The target was putative aconitase subunit 2 from Bacillales, or possibly one domain of it, with the sequence: MNKIKNVIPIQKAFGDPITSDVVVLTGGFSPRYHLNRVTGEFSVEGHPIDGQKVSGKILVCDYARGGIAAGWALNMLKDKGFAPSALVFMKANPVMVQGAIFADIPIAEGFDEAYFELLKQSTRITLDAEKKQIIIES

The starting binder was a nanobody (VHH) of 118 residues, with the sequence: QVQLVESGGGLVQAGGSLRLSCVVSGSVGIILAEGWYRQAPGKQRELVAAIFSSGSTYYVDSVKGRFTISKDNAKKTVYLQMNSLKPEDTADYFCNLIYEAGDYRSVWGQGTQVTVSS

The two are predicted to dock like this:
């Protein structure tokens, strides 16, 4: 039982609170480019997290990548049960925000870079959009 | 407190045109995206067209070349010009606004019915 939890402030968020395993991606994220739409696994040959399951987990990334089709990939992945449970960016973009909100995928933006190493060491986090914070659970 | 009111729906013959309007009222912060969605009876709501803060637009394949989304910032109004209408375009049409007011917000209008007769 943890008596003290690390709390990471975020600037903007939308969605219901969610607690899940975390996957951290250094670099940009595009659901169209980076995810296998059949398996929900990260799928970029040669990438350090290639083959990792992202579906059902909270994905933490540096920034949102991609144009209009990237937002729509989230909707298709959600319909198939392969979407991440939530998205957390240091820098989001309007297409990703719209796609996530329409697909009912919690989304957050604006944690400080200093917390990135803490998030990489974490296994479970809570995204609380109403309080605009991330809680490290383990 | 932010409200969206759609208008311009109605009954039209196949091949005809309609222009939907969505008037935004209330205190709106920074607009991220505005969209038109539709829902036919027994179907899931689907995105039809969107216009993003960048000026970029998106259209679902079934309406490309026939529908145009646009906005008039002075009137706080988003339009959907629908040309060459087909019976399969029959649906309730909803406006959606995604904006920032300290946080991300999403708001929907009540919808306006479009019926395309053959």
């Amino acid at each position: 039982m943890n008596k003290i939890k690390n709390v990471i402030p975020i600037q903007k968020a939308f969605g219901d609170p969610i607690t899940s395993d975390v996957v951290v991606l250094t670099g940009g994220f595009s659901p169209r480019y980076h995810l296998n739409r059949v398996t929900g696994e990260f799928s970029v040959e040669g990438h350090p997290i290639d083959g990792q399951k992202v579906s059902g987990k909270i994905l933490v990334c540096d920034y949102a990548r991609g144009g209009i089709a990237a937002g729509w990939a989230l909707n298709m992945l959600k319909d198939k049960g392969f979407a991440p449970s939530a998205l957390v960016f240091m820098k989001a973009n309007p297409v990703m925000v719209q796609g996530a909100i329409f697909a009912d995928i919690p989304i957050a933006e604006g944690f400080d870079e200093a917390y990135f190493e803490l998030l990489k060491q974490s296994t479970r986090i809570t995204l609380d959009a109403e309080k605009k914070q991330i809680i490290i659970e383990s | 407190q932010v409200q969206l009111v759609e208008s311009g729906g109605g009954l039209v013959q196949a091949g005809g045109s309609l222009r939907l309007s969505c008037v935004v009222s209330g205190s709106v912060g920074i607009i991220l995206a505005e969209g038109w969605y539709r829902q036919a009876p027994g179907k899931q709501r689907e995105l039809v067209a969107a216009i993003f803060s960048s000026g970029s637009t998106y259209y679902v394949d079934s309406v490309k070349g026939r529908f145009t989304i646009s906005k008039d910032n002075a009137k706080k109004t988003v339009y959907l010009q629908m040309n060459s209408l087909k019976p399969e375009d029959t649906a309730d049409y909803f406006c959606n606004l995604i904006y920032e007011a300290g946080d991300y917000r999403s708001v929907w209008g009540q919808g306006t019915q479009v019926t395309v007769s053959s």

The site had a largely nonpolar helical part (P94, V95, V97, Q98, I101 and F102), a more polar part on strands (Q11, K12, A13, F14, I107, E109 and K132), and a loop residue, I68. The nanobody met the helical part with L32 and A33 of CDR1, F52 of CDR2, I98 of CDR3 and framework residues Y37 and W108. CDR3 also reached the strands, through E100, G102, D103, Y104 and S106. Numbering is sequential along each chain and follows no antibody scheme. All structures and effects described here are a model's predictions, plausible but untested by experiment.

Taken on its own, Y to D at binder position 104 appeared to disfavor predicted binding strongly. The tyrosine had rested against target K12, A13, F14, V97 and I107 and formed a hydrogen bond with E109. With aspartate, the model found no reliable placement for the nanobody. A short carboxylate probably could not cover the surface left by the ring, and it would have brought negative charge toward E109.

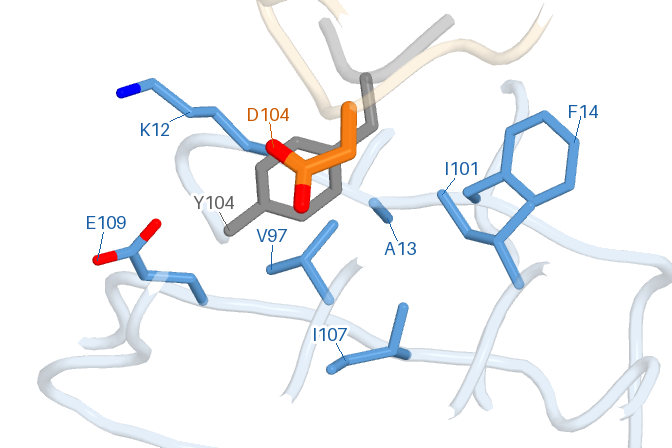
Y to D at position 104 laid onto the earlier pose, with the old side chain gray, the new one orange, and target residues including K12, F14, V97 and E109 blue. The close-ups each come from a single predicted structure, whose polar contacts are dashed; a bond that most other predictions lack is treated as absent in the text.

For D to F at binder position 103, the call was that predicted binding went sharply down. The aspartate had hydrogen-bonded to the backbone of target A13 and leaned on K132. A phenylalanine side chain cannot make that bond, and its rigid ring may have been hard to accommodate, but the complex was too uncertain to show this.

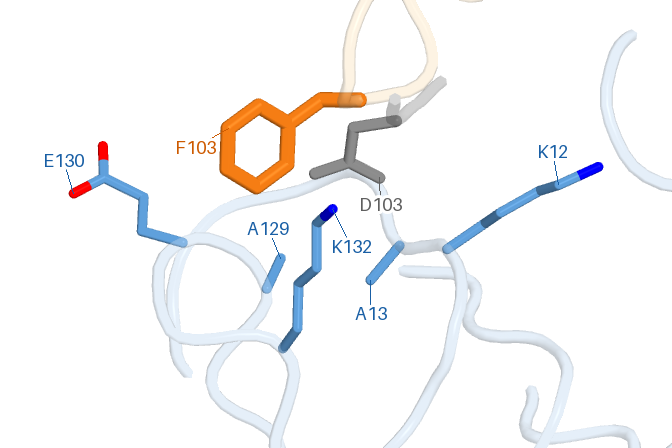
D to F at position 103, with target K12, A13, E130 and K132.

It seemed that D to V at binder position 103 left modelled affinity much lower. Valine likewise had no side-chain group to bond with target A13, and no dependable pose emerged. Since valine is small, bulk was an unlikely cause, though its branching next to the backbone may have mattered.

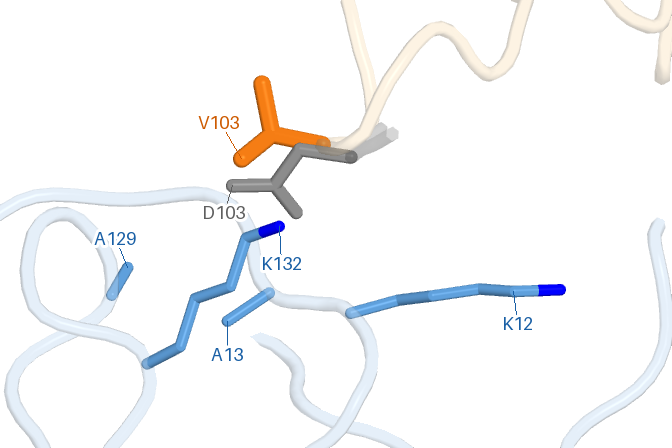
D to V at position 103, beside target K12, A13, A129 and K132.

Introduced into the binder, D to L at position 103 gave an improved predicted affinity. Leucine gave up the side-chain hydrogen bond and lay against target A13 and K132, while neighboring binder Y104 gained a backbone-to-backbone hydrogen bond with A13. That new bond may have compensated for the old one. Leucine is more flexible than phenylalanine and branches farther out than valine, which perhaps let the loop settle against the strand. This variant became the best design so far.

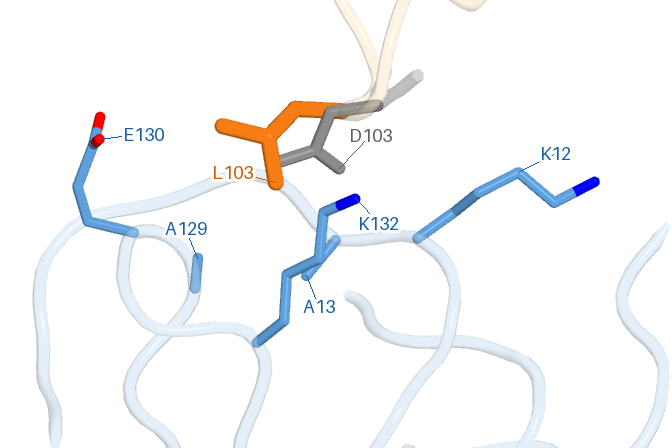
D to L at position 103, among target K12, A13, E130 and K132.

Under Y to R at binder position 104, computed binding was severely impaired relative to the leucine design. The tyrosine had held both the backbone of target A13 and E109 by hydrogen bonds, whereas the arginine variant could not be placed with confidence. Arginine might in principle pair with E109, but it was probably a poor substitute for a ring beside nonpolar V97 and positively charged K12.

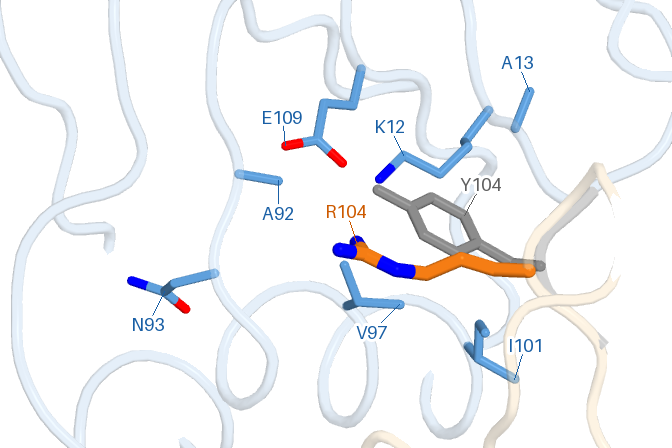
Y to R at position 104 on the earlier pose, with target K12, A13, V97 and E109.

By itself, I to R at binder position 98 appeared to weigh heavily against binding in the model. The isoleucine had fitted against target Q98 and I101 in the helical part of the site, and its replacement left no credible complex. The likely difficulty was burying a long, charged side chain where those neighbors offered no countercharge.

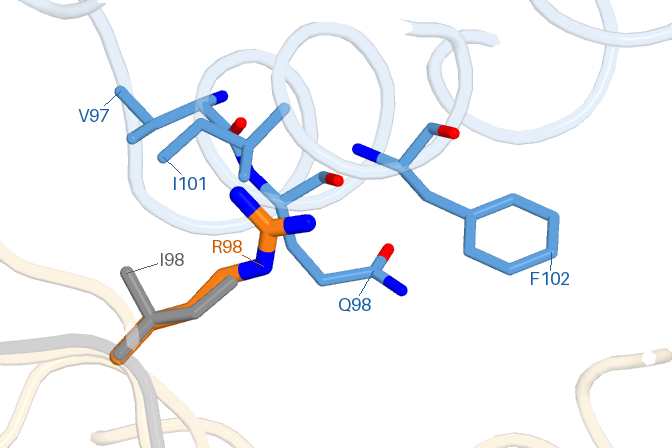
I to R at position 98 on the earlier pose, facing target V97, Q98, I101 and F102.

The call for E to T at binder position 100 was a steep fall in predicted binding. The glutamate had lain along target K12 and formed a salt bridge with it, despite the like charge of target E109 nearby. With threonine, the binding mode was unresolved. Being short and neutral, it presumably supplied neither the reach nor the charge to engage the lysine.

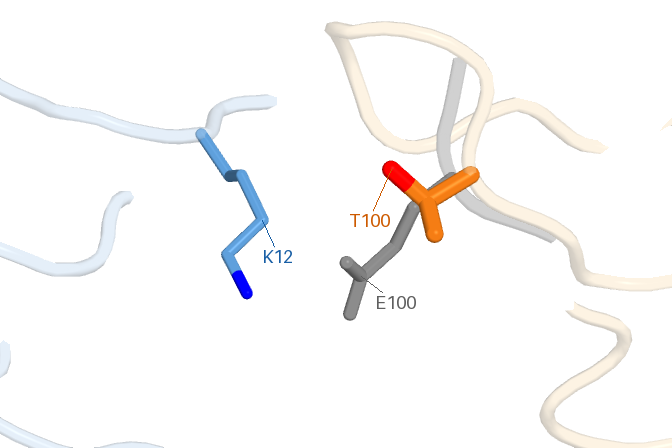
E to T at position 100 on the earlier pose, with target K12.

It appeared that E to Q at binder position 100 left expected affinity lower. Glutamine stayed in contact with target K12 but lost the salt bridge, and relief from the like charge of E109 evidently did not repay that loss. The setback was smaller than with threonine, suggesting that length and negative charge each contributed.

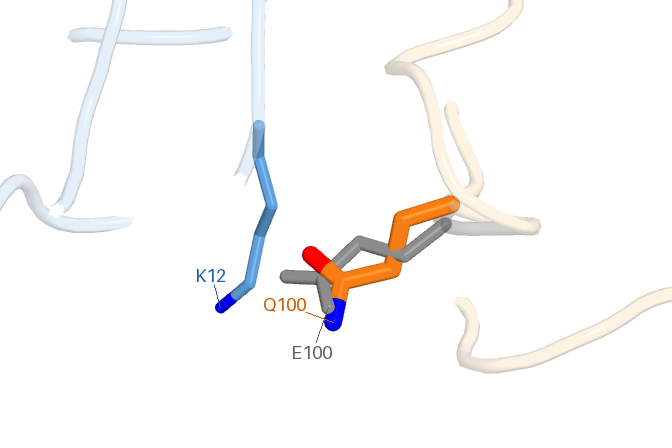
E to Q at position 100, next to target K12.

Placed in the binder, G to Y at position 102 gave a badly compromised computed affinity. The glycine backbone had formed a hydrogen bond with target K132, and the variant had no trustworthy pose. Tyrosine has the same backbone bonding groups, so the loop may have depended on glycine's conformational freedom or on its lack of bulk.

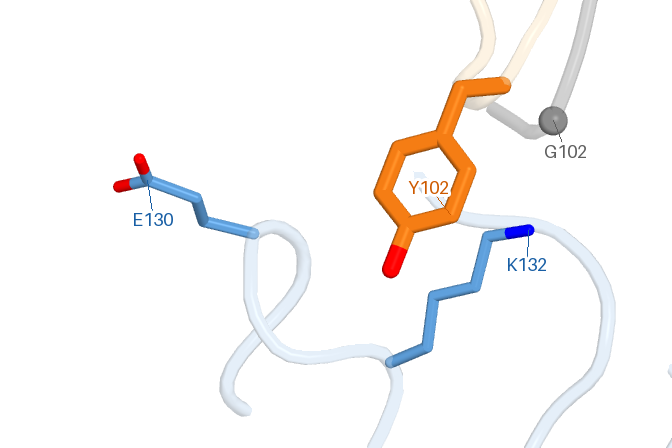
G to Y at position 102, near target E130 and K132.

Under F to L at binder position 52, predicted binding was impaired. The CDR2 phenylalanine had spanned target I68, P94, V95 and Q98, of which leucine retained only V95. Elsewhere, binder L32 lost contact with target P94, binder Y37 lost its hydrogen bond to target Q98, and binder Y104 parted from target I107, although binder Y58 gained contact with target W72. The broad ring thus seemed both to cover a nonpolar patch and to help seat the rest of the nanobody.

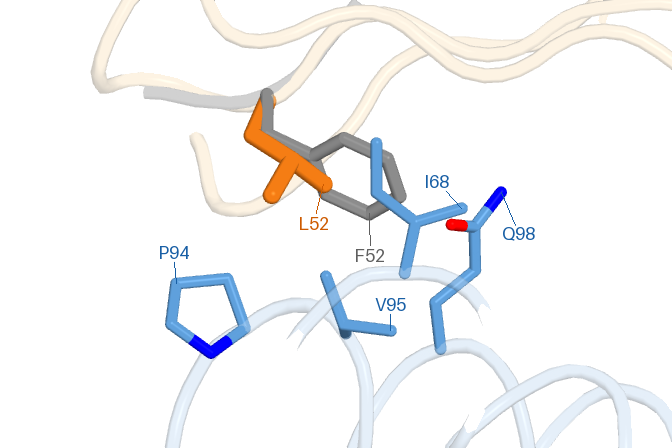
F to L at position 52, with target I68, P94, V95 and Q98.

Considered alone, S to D at binder position 106 appeared to disfavor modelled binding greatly. In the best design so far, the serine only grazed target I101, so lost contacts hardly explained why the variant had no convincing pose. One possibility was the cost of stripping water from a carboxylate near nonpolar target F14 and I101.

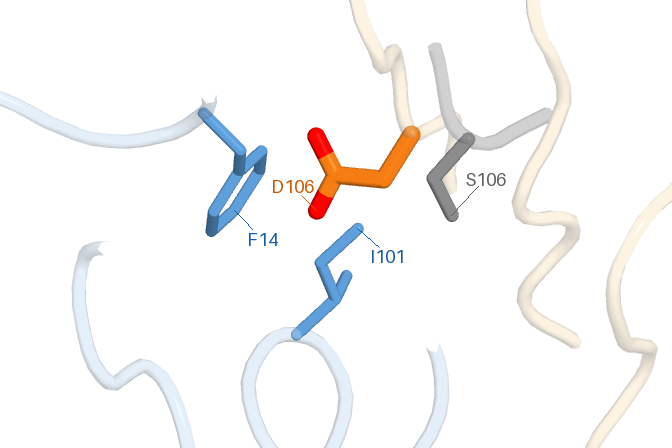
S to D at position 106, alongside target F14 and I101.

For Y to S at binder position 104, the prediction was that binding went far down. Serine kept a hydroxyl, but probably one too close to the backbone to reach target E109, and it had no ring to lay against K12, F14, V97 and I107. The model did not settle on a complex.

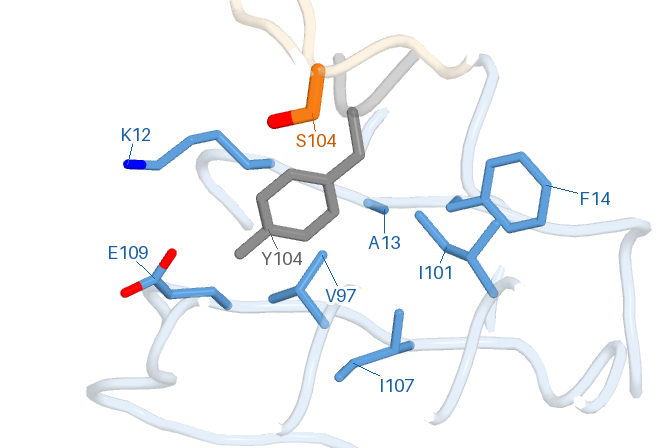
Y to S at position 104 on the earlier pose, amid target K12, F14, V97, I107 and E109.

It seemed that Y to F at binder position 104 left predicted affinity higher. The ring kept its contacts with target K12, A13, F14 and V97, and the backbone bond to A13 survived. Contact with I107 was lost, and the hydrogen bond to E109 gave way to simple packing. The hydroxyl was apparently dispensable, perhaps because its bond did not repay the cost of removing it from water. This variant, carrying L103 and F104, became the best design so far.

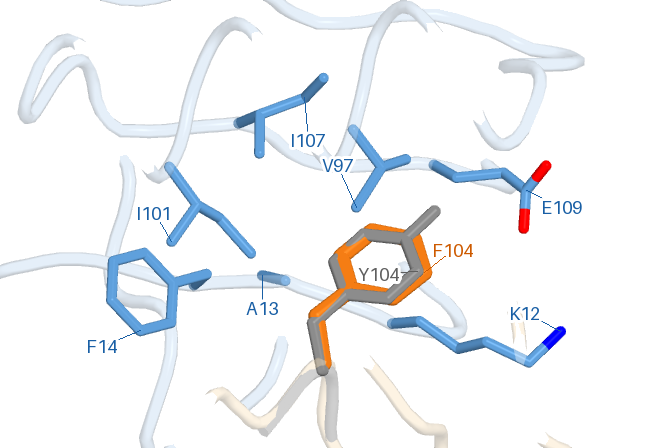
Y to F at position 104, with target K12, A13, F14, V97 and E109.

Introduced into that design, F to T at position 104 gave a modelled affinity that was seriously compromised. Phenylalanine had bridged the target's strand residues and helical V97, while the threonine variant could not be reliably positioned. As with serine, a small polar side chain probably left too much of this space empty.

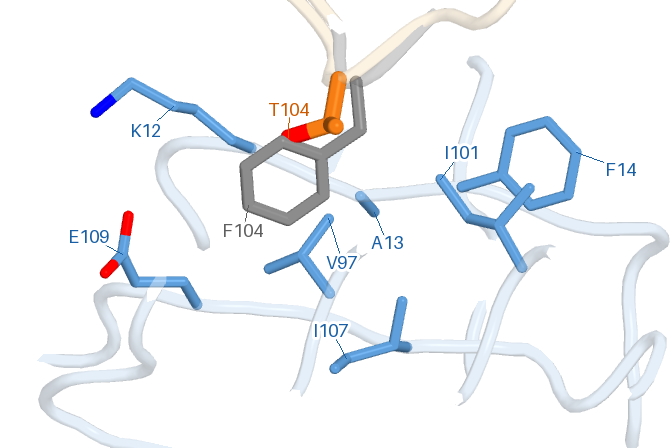
F to T at position 104 on the earlier pose, among target K12, A13, F14, V97 and E109.

Under F to L at binder position 104, expected binding was greatly impaired. Leucine preserved nonpolar character, yet no well-defined interface replaced the ring's contacts with target K12, A13, F14, V97 and E109. Hydrophobicity alone therefore seemed insufficient, and the size and flat face of the ring were the likelier requirements.

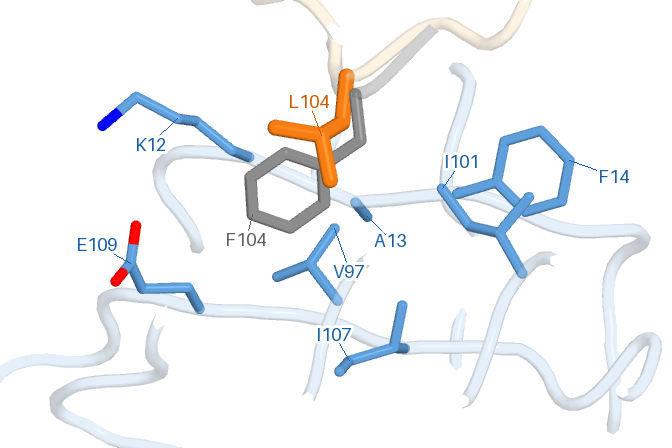
F to L at position 104 on the earlier pose, beside target K12, A13, F14, V97 and E109.

Taken on its own, L to S at binder position 103 appeared to favor predicted binding strongly. In the best design so far, the leucine rested only on target K132. Serine gave up that contact and hydrogen-bonded to the backbone of target A13, as the original aspartate had. Meanwhile, contact with target F14 passed from binder F104 to binder S106. A small, neutral side chain may have satisfied the strand's backbone without the cost of partly burying a charge. The replacement was kept.

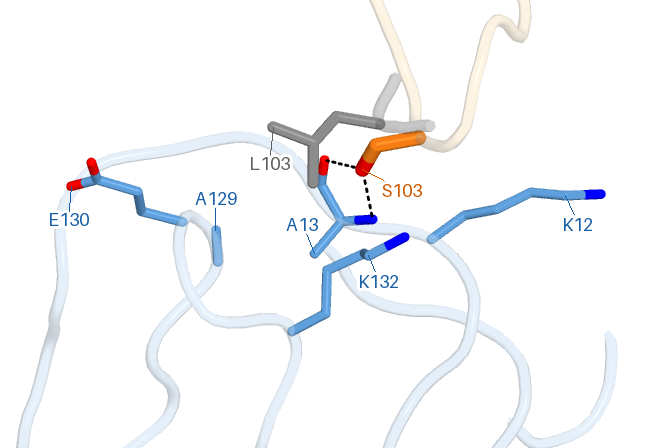
L to S at position 103, with target K12, A13, E130 and K132.

The best design overall differed from the start by D to S at position 103 and Y to F at position 104. It was predicted to bind far better than the starting nanobody, through a confidently modelled interface, and had the sequence: QVQLVESGGGLVQAGGSLRLSCVVSGSVGIILAEGWYRQAPGKQRELVAAIFSSGSTYYVDSVKGRFTISKDNAKKTVYLQMNSLKPEDTADYFCNLIYEAGSFRSVWGQGTQVTVSS

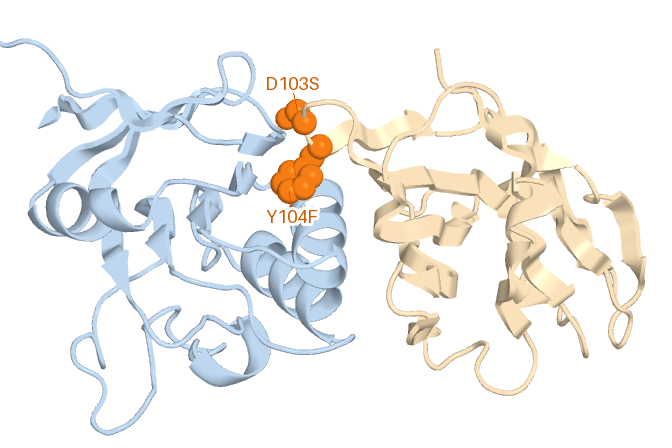
The whole final complex, with the target pale blue, the binder pale orange, and the changed side chains S103 and F104 as orange spheres.

Along the target's strands, the predictions favored an aromatic ring at binder position 104, with phenylalanine ahead of tyrosine, and a serine at 103 able to bond to the backbone of target A13. They also favored keeping glycine at 102 beside target K132 and glutamate at 100 opposite target K12. On the helical part, they favored retaining the broad ring of binder F52 and the nonpolar side chain of binder I98, though each was compared with only one alternative. Binder L32, A33, Y37, S56 and Y58 also contributed contacts but were never varied.

The predictions argued against charged, small or aliphatic residues at binder position 104, phenylalanine or valine at 103, a bulky residue at 102, and loss of the negative charge at 100. They also disfavored new charges at 98 and 106, where the binder faced largely nonpolar target surface.